Designing a minibinder against a bacterial SH3b domain-containing protein

The chemical problem at this site is that exposed hydrophobic side chains and strand backbone lie among loops carrying both kinds of charge. A binder has to cover the greasy parts without stranding polar groups away from water. The target is a bacterial SH3b domain-containing protein, possibly just one domain of it.

Target sequence: MTYRNAAIFLAAFYLVLPNAGAQAPTPAVPAVLTAASSVYTSIGEKPAILYDGLSTKANKLFIVSRFQPLEVLVRLDKWTKVRDADGAIGWVENNVLSDRRFVRVTANVAEIRGTISSASPLIFEAQRDVLLEVTGAATNGWLPVRHRDGQSGFVRGVQVWGG

Starting binder, 83 residues: MKDYEIKEKFDKFLKEAEERMGNTENFKKLKEKFEEILKEVLESIFEDAFQASAKKMSKIIKEFAPEPVLDEIMDGLYEMMEV

Here is the predicted structure of the unmutated complex.
């Protein structure tokens, strides 16, 4: 559903945002990690395996698709302990993680708007499980995002996970 | 990603899984579940639905693939999900 509607709005979007997601380990806000904020990362361009231990010989729990957001629980030298959007916990190799930040839609339909107001024009809608790239810092509960189809806008943080 | 690319990925995976599991009852059940997922993917948001299915497909493999070939079939799913 998202892709059919997305094609109608493609001409309205421009790329180019500051590289806000390039920091590691990056919270969505300044690097004060003692503020009890969740720290998120994303899988890179290749899928990853979630393991139940710190070894590629450990049990494979499941495949995590490219760009999926994960909550960082423990960072080690070559491995990171993560939690996914469903609460599953496991280990990934650091080399599968990326500085590109994504969020996953958790609402049935997320509304991406032209500015940081629910009164602003609707740009497009994204169904549950759609991934949106985070293109800047959150402001007043809104995240700037871009869909793979090139459409951009602002989404309410409560409609997504990982940001 | 286009419909034919997604279908090709499923067909390749299922062929390789059959080579490892044989045409067993467990393989037939795995194939049936993967074909249900493919139908859902083709009826909805193609790439987003496909990528969102990785965890579900992993669980299906762990349910039906026997221990000697489980890792190989999981590796096959990894390859299928790699763009």
């Amino acid at each position: 559903m998202t892709y059919r509607n997305a094609a109608i709005f493609l001409a309205a979007f421009y790329l180019v945002l500051p590289n806000a997601g390039a920091q590691a380990p990056t919270p969505a806000v300044p690097a004060v990690l003692t503020a009890a904020s969740s720290v998120y990362t994303s899988i890179g361009e290749k899928p990853a395996i979630l393991y139940d231990g710190l070894s590629t010989k450990a049990n494979k729990l499941f495949i995590v698709s490219r760009f999926q957001p994960l909550e960082v629980l423990v960072r080690l030298d070559k491995w990171t302990k993560v939690r996914d959007a469903d609460g599953a916990i496991g280990w990934v190799e650091n080399n599968v993680l990326s500085d590109r930040r994504f969020v996953r839609v958790t609402a049935n339909v997320a509304e991406i708007r032209g500015t940081i107001s629910s009164a602003s024009p609707l740009i497009f809608e994204a169904q549950r499980d759609v991934l949106l790239e985070v293109t800047g810092a959150a402001t007043n509960g809104w995240l700037p995002v871009r869909h793979r189809d090139g459409q951009s806008g602002f989404v309410r943080g409560v409609q997504v996970w990982g940001g | 990603m286009k419909d034919y690319e997604i279908k090709e990925k499923f067909d390749k995976f299922l062929k390789e899984a059959e080579e490892r599991m044989g045409n067993t009852e467990n393989f037939k059940k795995l194939k049936e579940k993967f074909e249900e997922i493919l139908k859902e993917v083709l009826e909805s948001i193609f790439e987003d639905a496909f990528q969102a299915s990785a965890k579900k497909m992993s669980k299906i493999i762990k349910e039906f693939a026997p221990e000697p070939v489980l890792d190989e079939i999981m590796d096959g799913l990894y390859e299928m999900m790699e763009v």

Every structure and outcome here is a computational prediction, with no assay behind it. The starting binder lays helices 3 and 4 over the target's F62 and I63, reaching toward V130 and R148 on one side and P47 on the other. A script picks the edits, all in the binder, and each variant is built on and compared with the best design so far, the incumbent.

The first variant combines A54D, D71E and Y78A. A54 rests on the target's I63, D71 grazes its K60, and Y78 covers its P47, A48, I49 and I63 while hydrogen bonding to the P47 backbone. The predicted effect is negative, and no reliable pose emerges. Losing the ring and putting a charge beside isoleucine are both plausible causes.

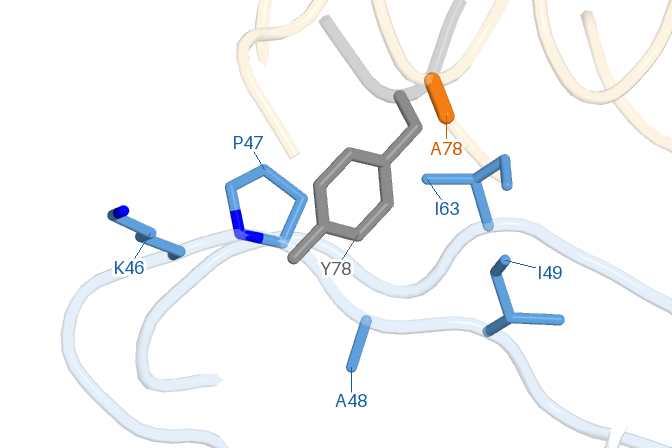
Y78A near the target's P47, A48, I49 and I63, with the old side chain gray, the new one orange and target residues blue. These views use one predicted model apiece and draw its polar contacts as dashes; the text follows the consensus of the predictions, so the two can differ.

Next come A54L, K55F and M81V. A54 contacts the target's I63 and M81 its P47, while K55 lies along its F62 and forms salt bridges with D84 and D86. This variant underperforms in silico and cannot be placed confidently. Phenylalanine cannot pair with those acids, and leucine may crowd I63.

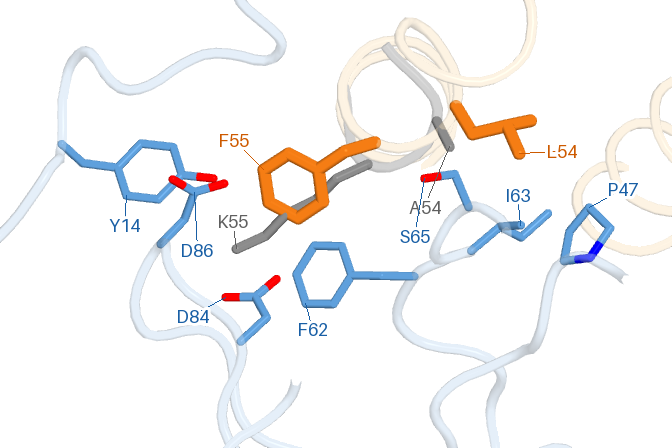
K55F and A54L with the target's F62, I63, D84 and D86.

E47N, D48E and M74R alter both helices. E47 pairs with the target's R66 and touches its R148, D48 pairs with R148 and touches V130, and M74 lies against the target's K60, F62 and I63. The set is predicted to impair binding, leaving the pose uncertain. An arginine beside the target's lysine is one suspect, and the missing charge at 47 is another.

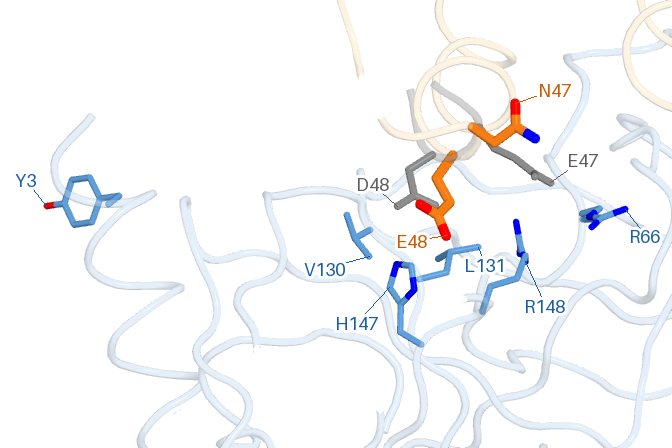
D48E and E47N with the target's R66, V130 and R148.

V83M changes the binder's last residue, which leans on the target's R66. Predicted binding is essentially level, so the incumbent stays. In a shifted pose, methionine only brushes R66. The binder's M81 leaves the target's P47 and gains a backbone hydrogen bond with R66, while E47 loses its salt bridge there. These trades may cancel.

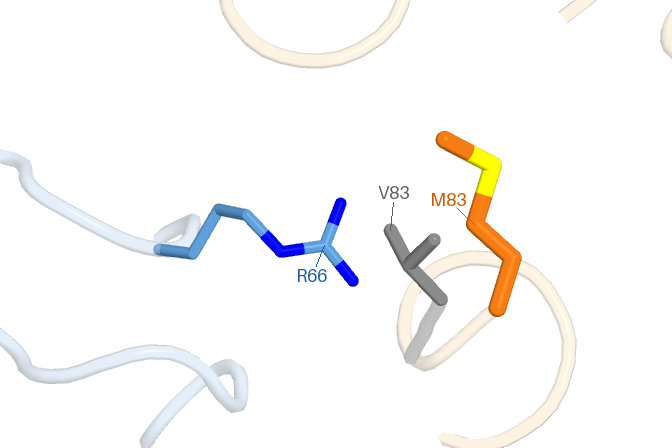
V83M beside the target's R66.

E47D, D48P and K55R replace the residues paired with the target's R66, R148 and D84/D86, respectively. The model sees little difference, and the edits are dropped. As the pose shifts, D47 takes over the salt bridge to R148 and P48 keeps contact with V130. R55 still pairs with the target's D84 and rests on F62, D86 and A88. Apparently a neighboring acid can stand in for D48.

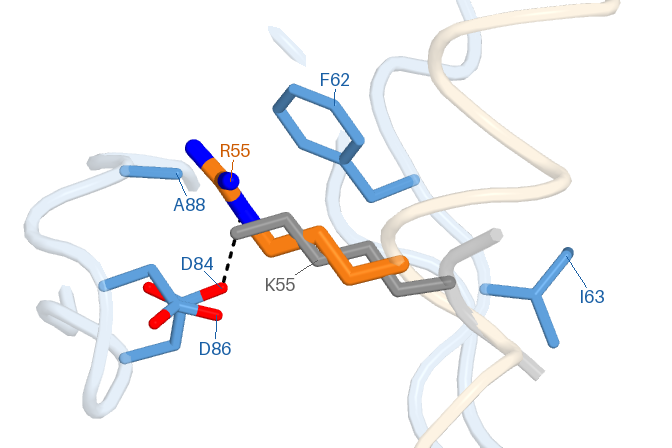
K55R with the target's F62, D84, D86 and A88.

In D11E, E43K and Q51N, only Q51 has a steady target contact, touching S65 and making a backbone hydrogen bond with it. The result is a predicted gain, and all three edits enter the incumbent. N51 keeps both interactions with a shorter side chain, and E11 and K43 make no steady contact. The pose shifts, with the binder's Y78 and E82 losing some packing, so the contacts do not explain the gain.

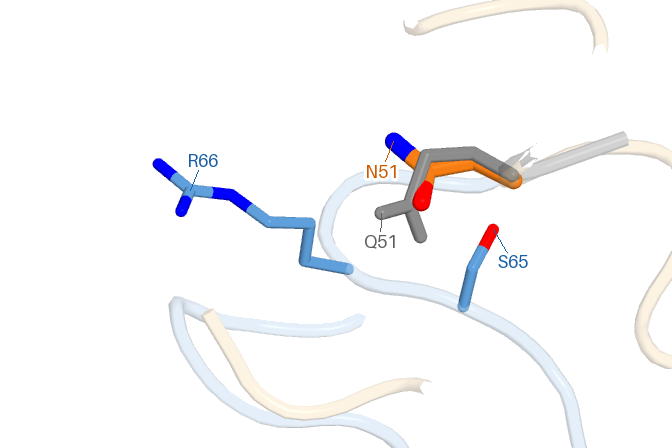
Q51N by the target's S65 and R66, with the old binder laid onto the new pose.

V41M, A54S and E63V change two positions lacking steady contacts, plus the alanine on the target's I63. By the model, this variant is far less likely to bind, and it has no dependable pose. A hydroxyl may suit that nonpolar spot poorly, though the other edits could disturb the binder's own helices.

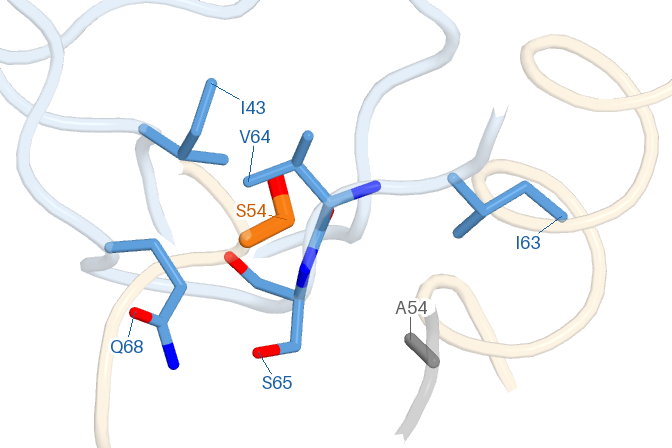
A54S near the target's I63, V64 and S65, with the variant laid onto the earlier design's pose.

A54V, K56F and E63K follow, and again only A54 has a steady partner, the target's I63. The outcome is a predicted loss. V54 touches the target's I63 and V64, F56 reaches its V16, and K63 has no steady contact. The pose moves, perhaps to accommodate the branched valine. Added hydrophobic contact need not mean a better fit.

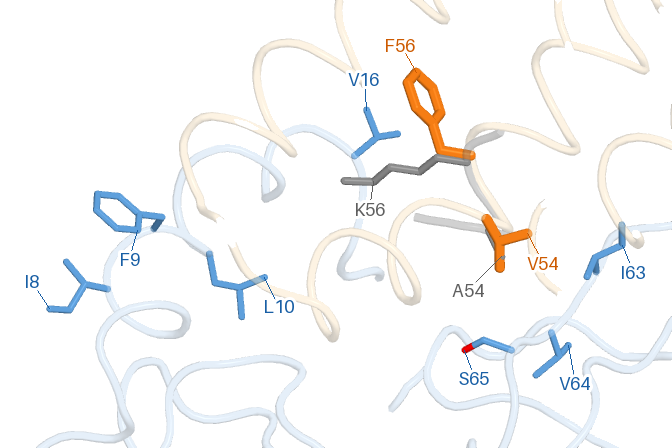
A54V and K56F with the target's V16, I63 and V64.

F46M, K62R and F64Y replace two phenylalanines with no steady target contact and a lysine that touches the target's L61 and hydrogen bonds to its K60 backbone. The predicted effect is neutral, and nothing is kept. R62 reproduces the lysine's contacts, as another long donor might, while M46 and Y64 stay off the target. The binder's Y78 and M81 pick up packing to no evident benefit.

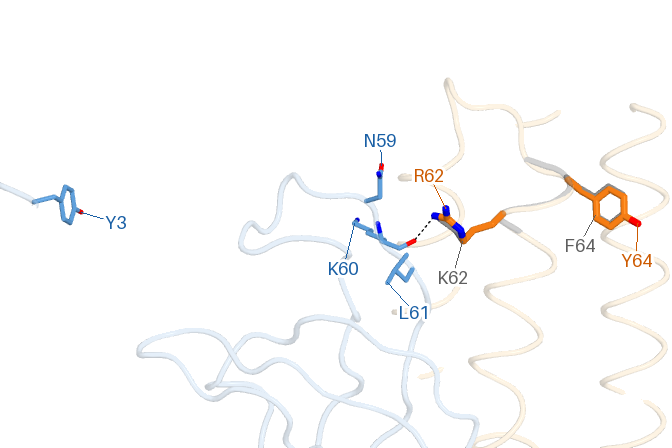
K62R and F64Y with the target's K60 and L61.

D48N alone alters the aspartate that rests on the target's V130 and pairs with its R148. It is predicted to impair binding. N48 touches the target's D129 and V130, but the salt bridge is gone, and the binder's E47 loses contact with R148. Since the shape hardly changes, charge is the likely reason. Unlike in the D48P variant, no other acid takes over.

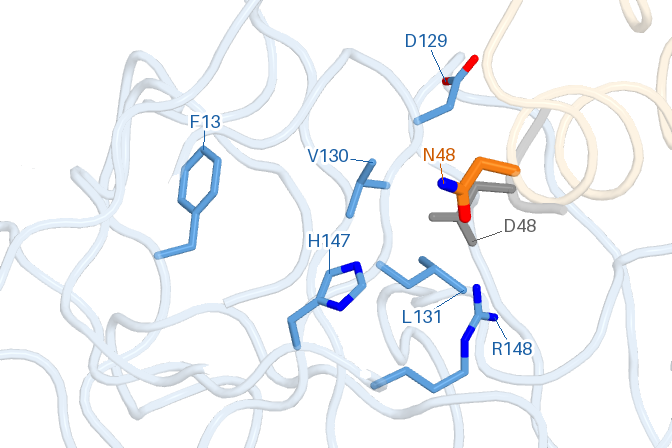
D48N with the target's D129, V130 and R148.

M74L swaps a methionine now touching the target's K60 and I63. In silico it ties with the incumbent and is set aside. Leucine touches only K60, while the binder's K62 gains a hydrogen bond to the target's L61 backbone, possibly offsetting the lost packing.

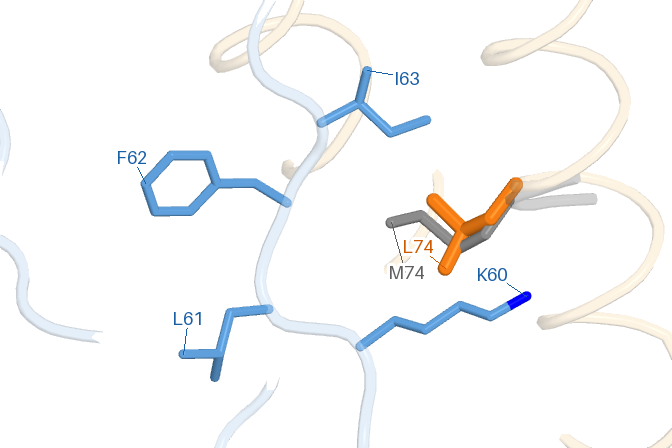
M74L with the target's K60, F62 and I63.

I45P edits the loop before helix 3, where isoleucine has no steady target contact. This variant outperforms in silico by a wide margin and becomes the incumbent. P45 now sits against the target's Q127. Proline also restricts the backbone, so it may steady the start of the helix carrying E47 and D48. With only one edit, the credit is clear even if the mechanism is inferred.

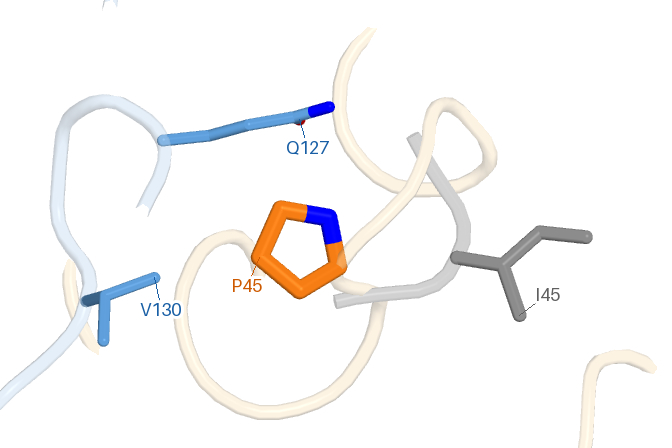
I45P with the target's Q127 and V130, the old binder laid onto the new pose.

M74L returns alongside D3E and E35K. M74 touches the target's K60 and I63, and the other two lack steady contacts. Together they are predicted to improve binding, and all carry forward. L74 again touches only K60, and the binder's K62 trades packing on the target's L61 for a hydrogen bond to its backbone. M74L was neutral earlier, so the distant edits or the new background may matter, but the contacts cannot say.

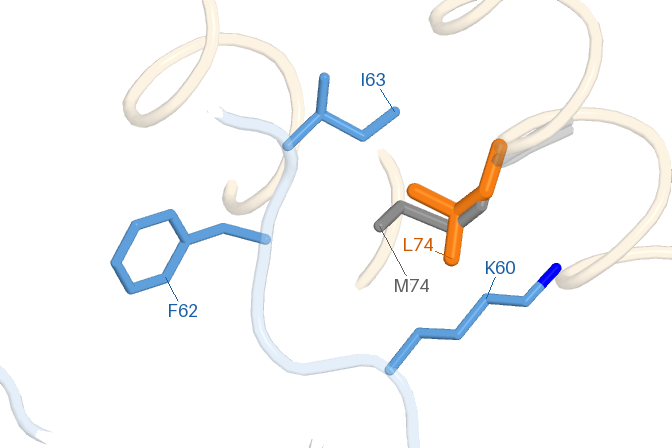
M74L shown with the target's K60, F62 and I63.

V41I, S44G and F46L surround the new proline, and only S44 meets the target, faintly, at Q127. The predicted effect is positive, making this the incumbent. G44 still just skims Q127, and I41 and L46 have no steady contact. Glycine may ease the turn, or the hydrophobic swaps may improve internal packing, but the interface offers no explanation.

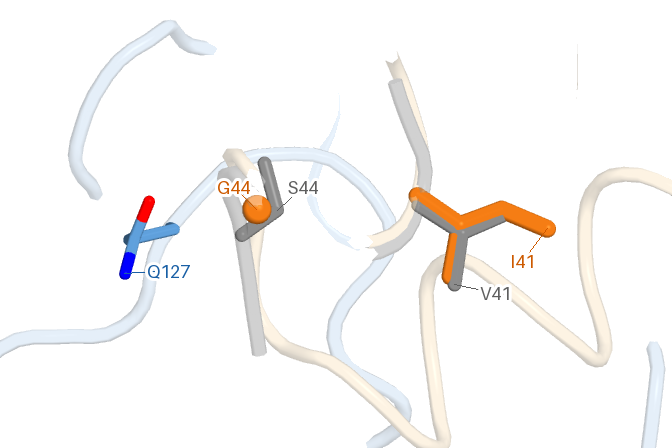
S44G and V41I with the target's Q127.

D48M, S58D and L77F all fall in the interface. D48 now hydrogen bonds to the target's L131 backbone as well as engaging V130 and R148. S58 touches the target's F62 and hydrogen bonds to the backbone of I63, on which L77 rests. The predicted loss is large, with no trustworthy pose. Methionine cannot make D48's polar bonds, aspartate lacks serine's donor, and phenylalanine may be too bulky.

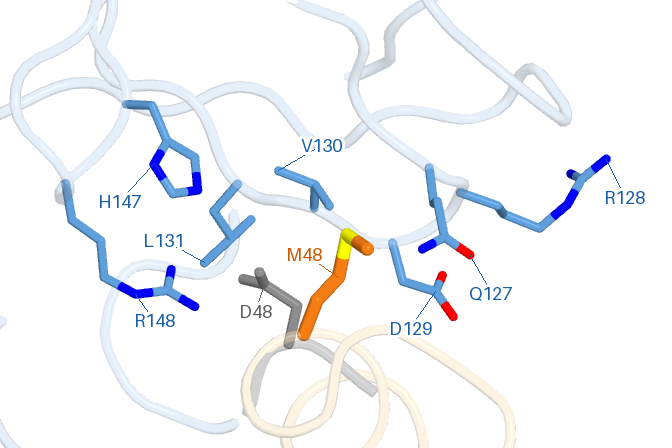
D48M near the target's V130, L131 and R148, with the variant laid onto the earlier design's pose.

Then come P45G, A54G and K62V. P45 contacts the target's Q127 and V130, A54 its I63, and K62 hydrogen bonds to its backbone at K60 and L61. Modelled binding is much impaired and the pose unresolved. The glycines probably loosen the loop and helix while removing packing, and valine has no side-chain donor.

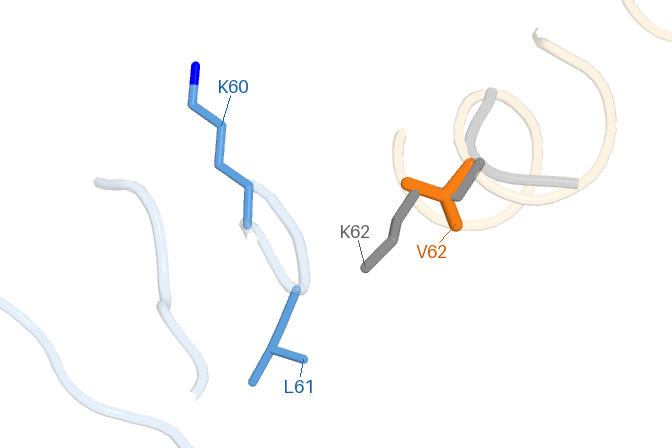
K62V near the target's K60 and L61, with the variant laid onto the earlier design's pose.

D71N neutralizes an aspartate that only grazes the target's K60. Predicted binding is about unchanged, and the incumbent stands. Asparagine makes the same glancing contact, suggesting that this peripheral charge matters little.

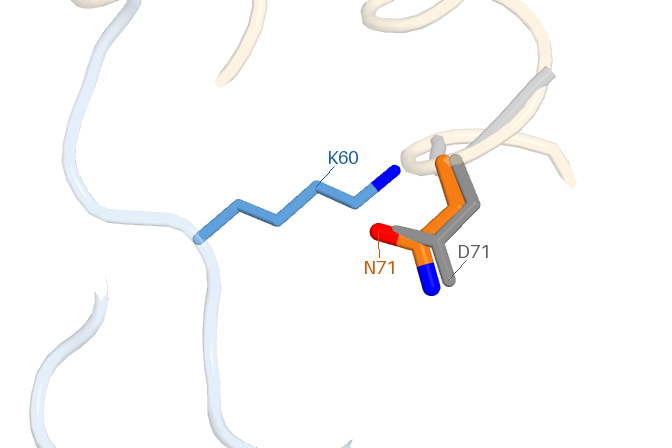
D71N beside the target's K60.

The best design overall carries D3E, D11E, E35K, V41I, E43K, S44G, I45P, F46L, Q51N and M74L. It has a confidently modelled interface and is predicted to bind far better than the start.

Final binder: MKEYEIKEKFEKFLKEAEERMGNTENFKKLKEKFKEILKEILKGPLEDAFNASAKKMSKIIKEFAPEPVLDEILDGLYEMMEV

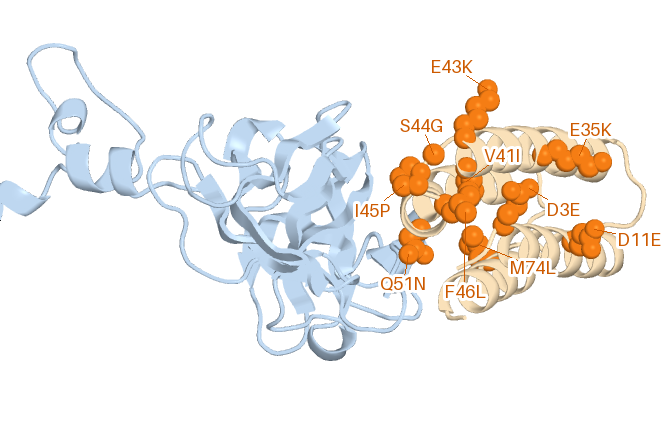
The final complex, with the target pale blue, the binder pale orange and side chains that differ from the start as orange spheres.

The predictions favor proline at binder position 45, against the target's Q127 and V130, and an acid within reach of its R148, supplied here by E47 and D48. These have the cleanest single-edit support. Along the target's central strand, the favored design uses alanine at 54 and leucine at 77 against I63, an amide at 51 by S65, and donors at 58 and 62 for the exposed backbone. A basic residue at 55 meets the target's acidic pair, D84 and D86. On helix 4, a nonpolar residue at 74 lies on the target's K60, Y78 and M81 cover its P47, and D75 and E82 pair with its K60 and K46.

The predictions argue against leaving the target's R148 without an acid, stripping away the Y78 ring or the backbone-binding donors, and trading the charge at 55 for hydrophobic bulk. Every variant that replaced A54 also fared worse. Apart from the acid at 48, those warnings come from combined edits, so the safest reading is to preserve the central contacts as a set and look for predicted gains in the loop leading into helix 3.